# Side-chain swaps in a minibinder against a TlpA family disulfide reductase

The starting design was a 79-residue minibinder with two helices and two strands, and it had no reliably predicted resting place on its target, a TlpA family protein disulfide reductase from an Acidobacteriaceae bacterium.

Target sequence: MKKTISAFAVTALSTACLFAADATAVRKAPELAFTIPGEGQKLLSQYRGKVVALEFIFTTCPHCQAASKVMTKFQEEFGARGLQVIDVAVNENADLLVENFAKDFQVNFPVGWTPKEQMVAFMGFSSARFVVPQLVLIDRKGMIHYQTPALEDENWDKLMKEDAIREHIEELLSENNSASRHASGSTRIASAKKPS

Starting binder sequence: PIDDESGWRYVYVPPDEPELLREGREYTREFYRDYRRRLRRSGLSEREKRRLLRLARLYERELRRNPGVFVVTRGFFLR

Here is the predicted structure of the unmutated complex.
């Protein structure tokens, strides 16, 4: 009876490889649970329908604080068009610190926390080494189009430029309004954008 | 506040990398030593210097409570 499941599973697994392709491939965002003080647990899937700019931080990180100020500008600029910025702090004691972080830097978007192991799993990092901040850009259907690598290299630098982030947000915000079928194959093909 | 324009970065090192853990502690110690030195030489008021020194001590304490979290320079992991 259940012995015939293997043939069906093989077919399904072939199509699922899109979730585990290289770092530049479009993939389904895994579920992520995080807690916002005073609001309780949230799930990333609750933001389906919005373009999500998800940022993983340490609450005591100045680079993360600077990045959150930039993201506040984007939330103001693009919020009415369907952008949702979310900060998720992953440092120990973040549950005690995120409320002060949100107030001290006057961010206009949700700031939650989750254990760092959840971020490592979500990002698909093969090592537990990482830098913060980490950025993930997710389309309205919950597909990751862009994410930072674990370490601060040339690819991290390219994504984390303010102008690059803006361009990617604008691309994702317009994707469902124009029959732009590019998301699945053309993010690299968006290498047609810049071969270098 | 700790300025990211100085090239200092926050990183996580897992517990099974004792050489990097030792180096991360050394970098973090040097960072705060240098920050306090620059702050003392600044043109800020004495009140502002005292406030920022208190904040730096708070951040340094919180880093010690987070094993594996360090302030390092870019390229720390390229060894």
């Amino acid at each position: 009876m259940k012995k015939t499941i293997s043939a069906f599973a093989v077919t399904a697994l072939s199509t699922a490889c899109l979730f585990a392709a290289d770092a530049t491939a479009v993939r389904k965002a895994p579920e992520l649970a995080f807690t916002i003080p005073g609001e309780g647990q949230k799930l990333l899937s609750q933001y389906r329908g919005k373009v999500v700019a998800l940022e993983f931080i340490f609450t005591t990180c100045p680079h993360c604080q600077a990045a959150s100020k930039v993201m506040t500008k984007f939330q103001e600029e693009f919020g009415a068009r369907g952008l949702q910025v979310i900060d998720v702090a992953v440092n120990e004691n973040a549950d005690l610190l995120v409320e002060n972080f949100a107030k001290d830097f006057q961010v206009n978007f949700p700031v939650g926390w989750t254990p760092k192991e959840q971020m490592v799993a979500f990002m698909g990092f093969s090592s537990a080494r990482f830098v913060v901040p980490q950025l993930v850009l997710i389309d309205r259907k919950g597909m990751i189009h862009y994410q930072t690598p674990a370490l601060e290299d040339e690819n991290w630098d390219k994504l984390m430029k303010e102008d690059a982030i803006r361009e990617h947000i604008e691309e994702l915000l317009s994707e469902n309004n124009s029959a732009s079928r590019h998301a699945s194959g053309s993010t690299r093909i968006a290498s047609a954008k810049k071969p270098s | 506040p700790i300025d990211d324009e100085s090239g200092w970065r926050y990183v996580y090192v897992p517990p099974d990398e004792p050489e990097l853990l030792r180096e991360g502690r050394e970098y973090t110690r040097e960072f705060y030593r240098d920050y306090r030195r620059r702050l003392r030489r600044s043109g800020l008021s004495e009140r502002e210097k005292r406030r920022l020194l208190r904040l730096a001590r708070l951040y340094e304490r919180e880093l010690r409570r987070n094993p594996g979290v360090f302030v390092v320079t870019r390229g720390f992991f390229l060894r």

All structures, and all verdicts on whether a swap strengthened, weakened or maintained binding, came from computation rather than measurement. Each mutant was built from and compared with the best design so far, called the reference. Swaps always refer to binder residues.

1. Ile2Val shortened a loop residue near the binder's N-terminus, which had no assignable partner because the starting pose was uncertain. The swap was predicted to diminish binding. The mutant also lacked a dependable pose, so contacts could not explain the difference, and the starting design remained the reference.

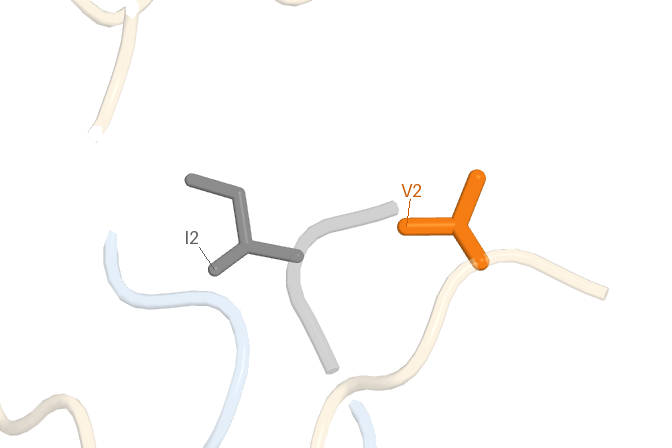
Ile2Val, with the old binder laid onto the new pose and no target residue near enough to draw; close-ups show old side chains in gray, new ones in orange and target residues in blue. Here and below, any dashes link polar atoms that lie close in one sampled model; the text follows the consensus of the predictions, so the two can differ.

2. Tyr12Phe removed the hydroxyl from an aromatic residue in the first strand, whose contacts were likewise unknown. Predicted binding diminished, and the swap was dropped. The binder's placement stayed uncertain. The hydroxyl may have been useful, but no particular hydrogen bond could be assigned to it.

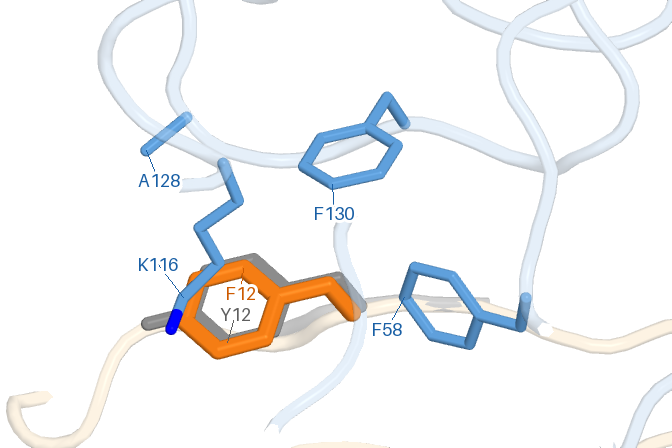
Tyr12Phe, with target Phe58, Lys116, Ala128 and Phe130.

3. Tyr12Met/Phe77Gly replaced the same tyrosine with a flexible side chain and removed a ring from the C-terminal loop. Neither old residue had a defined partner. This pair was predicted to diminish binding and was discarded. Again no dependable pose emerged. Losing two aromatic rings plausibly left less surface to bury, although the two effects could not be separated.

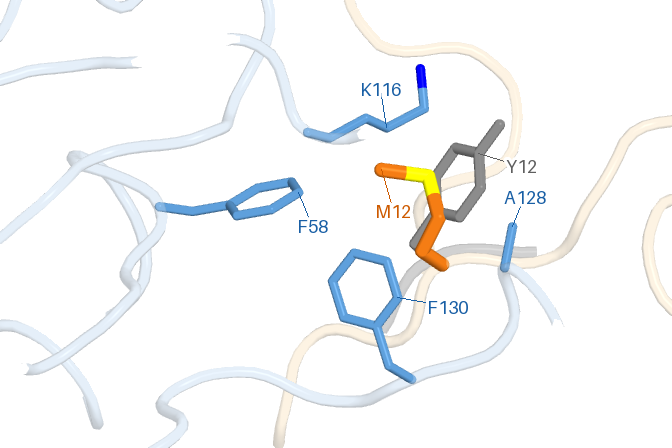
Tyr12Met, with target Phe58, Lys116, Ala128 and Phe130.

4. Glu5Phe/Arg9Leu exchanged two charged residues for hydrophobic ones, in the N-terminal loop and the first strand, where no contacts had been established. The mutant was predicted to boost binding greatly and became the reference. The binder now had a defined pose, with Phe5 against target Pro62 and Leu9 against target His63, Glu152 and Trp156. Pro62 and His63 lie between the cysteines of the target's Cys-Pro-His-Cys motif. Covering these rings with nonpolar side chains probably helped to seat the binder, though neither swap was tested alone.

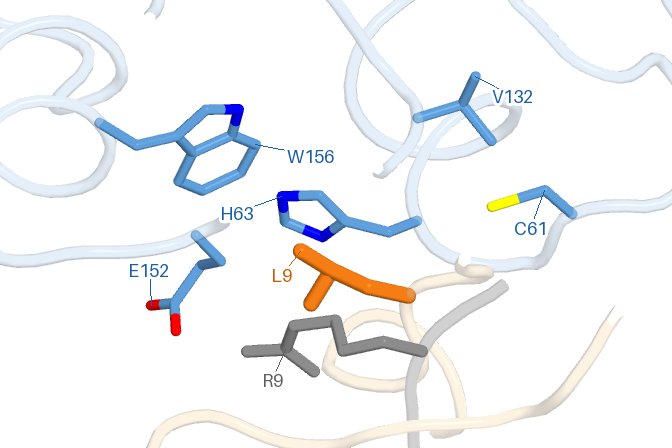
Arg9Leu, with target Cys61, His63, Val132, Glu152 and Trp156.

5. Tyr32Phe took the hydroxyl off a residue in the first helix that had no consistent contact with the target. A boost in predicted binding followed, making this mutant the reference. Phe32 did not engage the target either, so the contacts offered no explanation. A less polar ring may have suited the binder's own packing.

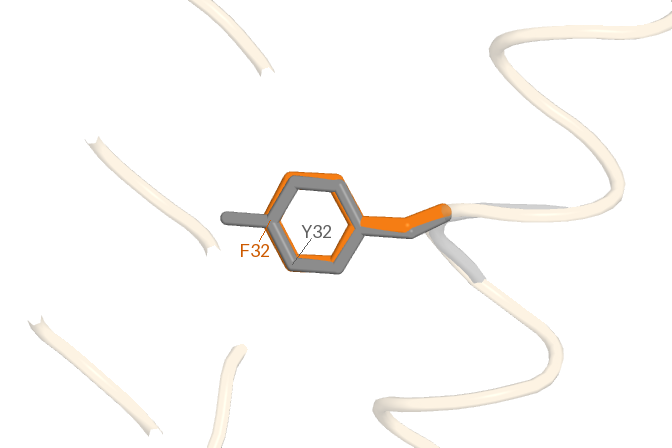
Tyr32Phe, with the old binder laid onto the new pose and no target residue near enough to draw.

6. Ser6Asp/Val69Ile altered two interface residues. Ser6, in the N-terminal loop, had a backbone hydrogen bond to target His63, and Val69, in the second strand, rested against target Phe58. Together the swaps were predicted to diminish binding, and neither was kept. Both interactions survived and Asp6 also reached target Ala66, while binder Val11 lost contact with target Phe8. Placing a charge beside a nonpolar alanine, or extra bulk against Phe58, may have carried a cost.

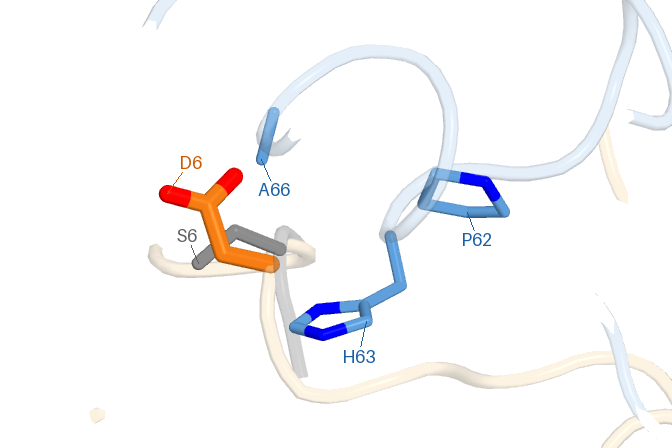
Ser6Asp, with target Pro62, His63 and Ala66.

7. Tyr59Trp/Gly75Tyr enlarged a second-helix residue that lay against target Pro62 and a loop glycine whose backbone hydrogen-bonded to target Glu152. Binding was predicted to diminish, so the reference stood. Trp59 touched Thr60 as well as Pro62, and Tyr75 kept the backbone bond while adding a hydrogen bond to target Asp157. The contact between binder Val11 and target Phe8 disappeared. The new contacts did not account for the result, but the loop may have needed glycine's flexibility, or the tryptophan may have been too bulky.

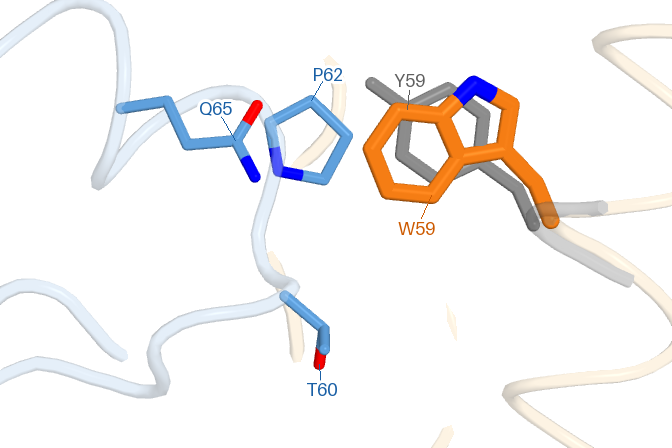
Tyr59Trp, with target Thr60, Pro62 and Gln65.

8. Leu9Arg/Asn66Ser restored arginine where leucine had met target His63, Glu152 and Trp156, and shortened a loop residue that grazed target Glu92. Predicted binding was essentially unchanged, and the mutant was not adopted. The pose shifted: Arg9 touched His63 and Glu152 and formed salt bridges with Glu152 and Asp157, but left Trp156. Ser66 had no lasting partner, and binder Val11 and Tyr27 parted from target Phe8 and Ile5. Charge pairing may have offset the lost hydrophobic contact. The result suggested that leucine was not essential and that Phe5 had mattered in mutant 4.

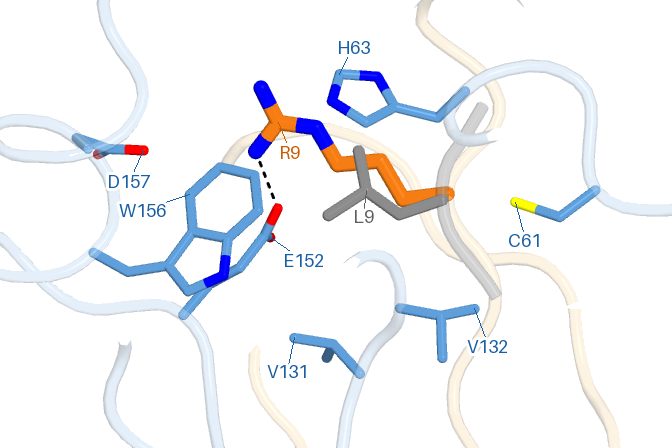
Leu9Arg, with target His63, Glu152, Trp156 and Asp157 among the residues drawn.

9. Pro15Asp/Leu20Ala changed a loop proline with no regular target contact and trimmed a first-helix leucine that leaned on target Phe8 and Arg129. The pair was predicted to leave binding about level and was set aside. Asp15 found no partner, and Ala20 only brushed Arg129. Either the leucine's contacts were worth little, or the other swap made up for their loss.

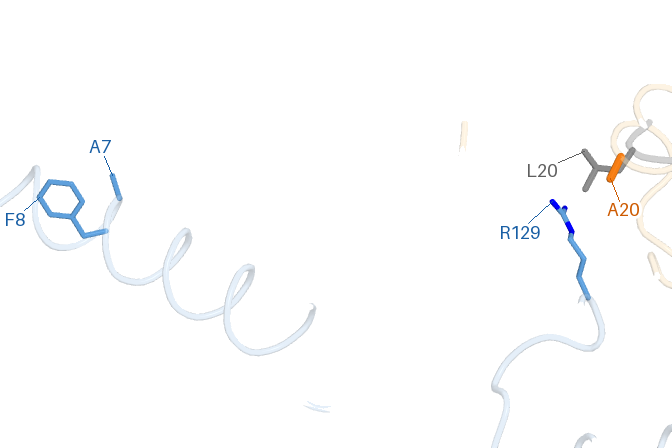
Leu20Ala from the Pro15Asp/Leu20Ala mutant, with target Ala7, Phe8 and Arg129.

10. Leu20Ala alone removed the same side chain from target Phe8 and Arg129. Predicted binding again held steady, as did the reference. Ala20 kept only a faint contact with Arg129, and binder Val11 and Tyr27 lost target Phe8 and Ile5. With no second swap to compensate, this implied that packing against the target's N-terminal segment contributed little. It also made the lost Val11 contact an unlikely explanation for mutants 6 and 7.

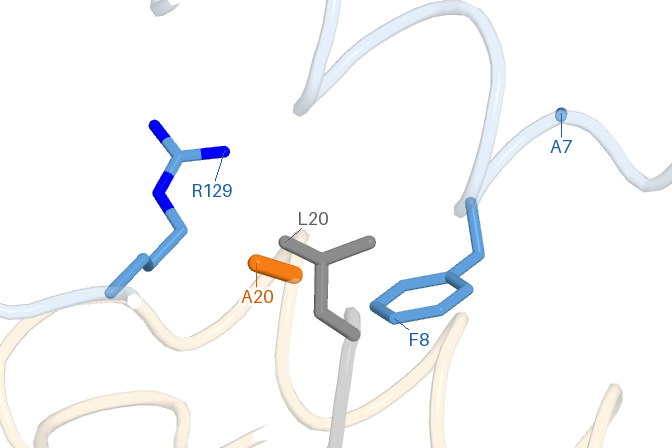
Leu20Ala as a single swap, with target Ala7, Phe8 and Arg129.

11. Glu23His replaced an acidic residue in the first helix that made glancing contact with target Ala7 and Phe8. It was predicted to diminish binding and was not retained. His23 had no persistent target contact. So marginal a loss hardly explained the outcome. Glutamate favors helices more than histidine does, and its charge may also have supported the binder's arginine-rich fold.

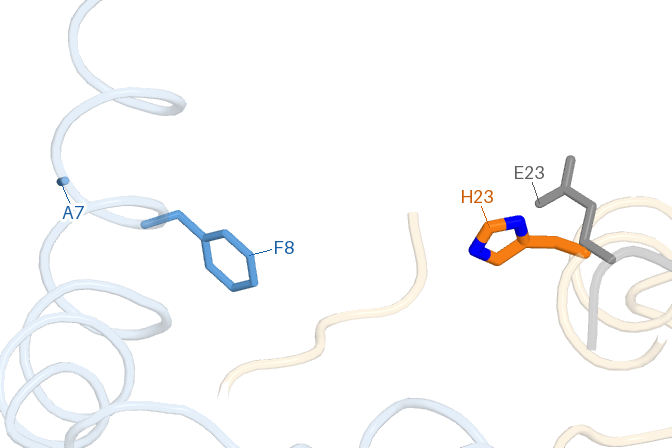
Glu23His, with target Ala7 and Phe8.

12. Glu48Asp shortened an acidic side chain in the second helix that did not engage the target. No appreciable change in binding was predicted, and the reference was kept. Asp48 also stayed clear of the target, consistent with a tolerant position where the charge had been preserved. The contacts of binder Val11 and Tyr27 with target Phe8 and Ile5 vanished again, another sign that they were dispensable.

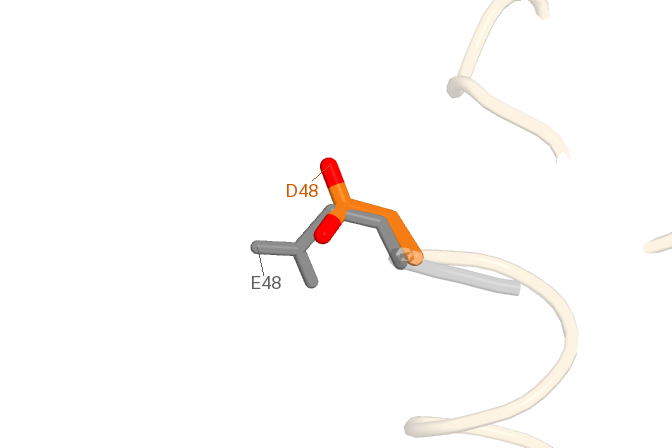
Glu48Asp, with no target residue near enough to draw.

13. Pro14Glu/Leu20Ala combined the trimming of the leucine beside target Phe8 and Arg129 with a swap at a loop proline that touched target Ala128 and Arg129. The mutant matched the reference in predicted binding and did not replace it. Glu14 contacted Ala128 but formed no salt bridge with Arg129. Ala20 skimmed Phe8 and Arg129, and binder Leu78 gained target Glu154. Since Leu20Ala alone had been neutral, glutamate at position 14 appeared to offer no net advantage.

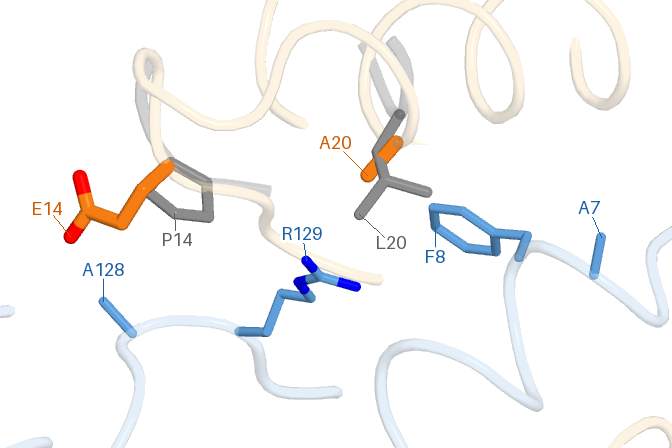
Pro14Glu/Leu20Ala, with target Ala7, Phe8, Ala128 and Arg129.

14. Phe76His/Leu78Phe reworked the C-terminal loop, where Phe76 lightly touched target Lys2 and Leu78 lay against target Ala9, Leu151 and Glu152. Binding was predicted to stay much the same, and the swaps were not carried forward. His76 only grazed Glu152, and Phe78 only grazed Leu151. Binder Val11 and Tyr27 again lost target Phe8 and Ile5. The loop's tolerance of thinner packing suggested that these two side chains were not major anchors.

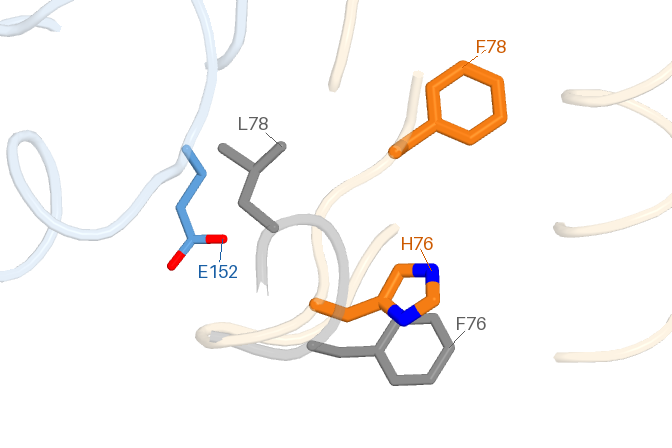
Phe76His/Leu78Phe, with the old binder laid onto the new pose and target Glu152 drawn.

15. Pro14Ala/Thr28Asn replaced the proline next to target Ala128 and Arg129, along with a first-helix threonine that had no stable target contact. This combination was predicted to boost binding and became the reference. Ala14 touched Ala128 and formed a main-chain hydrogen bond with it, while Asn28 remained out of contact. Binder Glu17 also reached Ala128, and Phe77 gained target Val131 and Leu151. Replacing proline frees a backbone NH, but Glu14 had one too and made no such bond, so alanine's small size may have helped. A contribution from Asn28 could not be excluded.

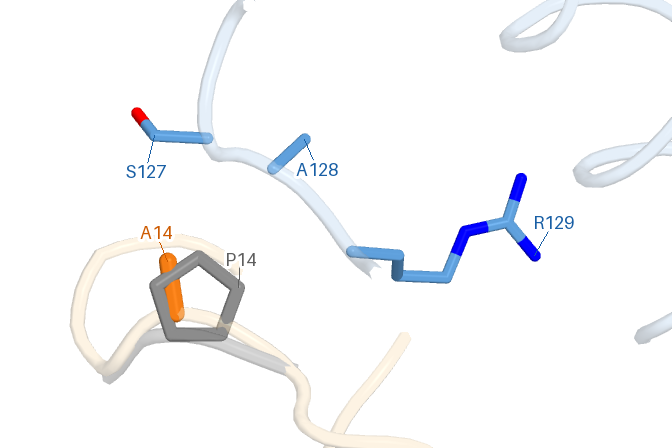
Pro14Ala, with target Ser127, Ala128 and Arg129.

16. Glu19Ala/Arg79Gln removed two charges, one from a first-helix residue without a regular target partner and one from the final residue, which brushed target Lys2. Predicted binding was diminished, and both swaps were dropped. Neither new residue held a target contact. Elsewhere, binder Tyr10 lost target Phe58, and Ala14 and Glu17 no longer packed against Ala128. Binder Val11 and Tyr12 gained target Val131 and Ala128, respectively, and Arg74 hydrogen-bonded to His63. The swaps seemed to act indirectly, by rearranging the interface.

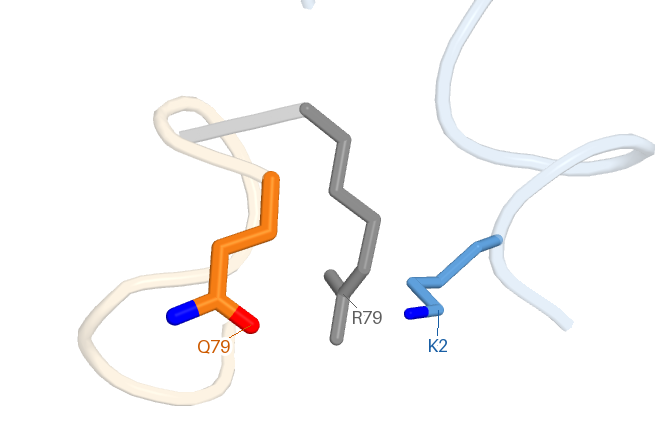
Arg79Gln, with target Lys2.

17. Glu62Pro/Arg79Glu put proline in the second helix, where glutamate had rested against target Thr60, and reversed the charge of the residue near target Lys2. The pair was predicted to diminish binding sharply and was rejected. Neither new residue engaged the target. Binder Phe5 lost target Pro62, and Ala14 lost both its packing and its hydrogen bond with Ala128. New contacts from binder Val11, Tyr59 and Arg74 to target Val131, Gln65 and His63, respectively, evidently did not compensate. Proline may have distorted the helix, although both mutants lacking Arg79 had fared worse, so that swap may have shared the cost.

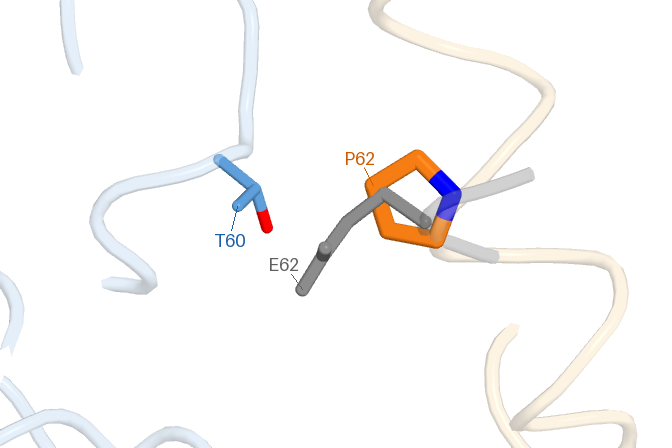
Glu62Pro, with target Thr60.

The best design overall was mutant 15, carrying Glu5Phe/Arg9Leu/Pro14Ala/Thr28Asn/Tyr32Phe. It had a confidently modelled interface and was predicted to bind far better than the starting design.

Final binder sequence: PIDDFSGWLYVYVAPDEPELLREGREYNREFFRDYRRRLRRSGLSEREKRRLLRLARLYERELRRNPGVFVVTRGFFLR

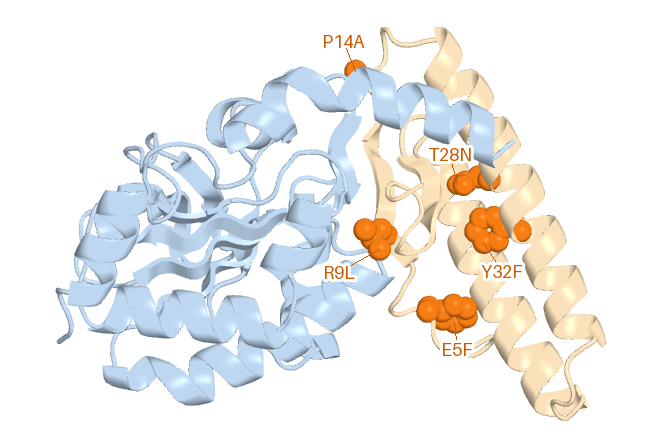
The whole final complex, with the target in pale blue, the binder in pale orange and side chains that differ from the start as orange spheres.

The predictions favored a binder that covered the target's surface from Phe58 to His63 with aromatic and nonpolar side chains. Binder Phe5, Trp8, Tyr10 and Tyr59 gathered around target Pro62, while Tyr10 and Val69 met Phe58. Backbone hydrogen bonds also secured the first strand and its adjoining loops: binder Ser6 and Trp8 bonded to target His63, Tyr10 to Val132, Tyr12 to Phe130 and Ala14 to Ala128. Tyrosine was preferred at position 12, albeit in tests without a settled pose, and a small residue with a free backbone NH appeared to suit position 14.

Beside the target's acidic stretch, position 9 accepted either leucine against Trp156 or arginine paired with Glu152 and Asp157. Binder Arg74 supplied a salt bridge to Asp157, the backbones of Gly75 and Phe77 bonded to Glu152, and the Phe77 ring covered Val131 and Leu151. Away from the interface, phenylalanine was favored at position 32, whereas contacts with the target's N-terminal segment seemed to count for little.

The predictions argued against histidine at position 23 and, on evidence from paired swaps only, against proline in the second helix, loss of Arg79, aspartate at position 6 and extra bulk at positions 59, 69 and 75. Above all, they favored preserving the packing around Pro62 and the backbone pairing along the first strand over simply adding contacts.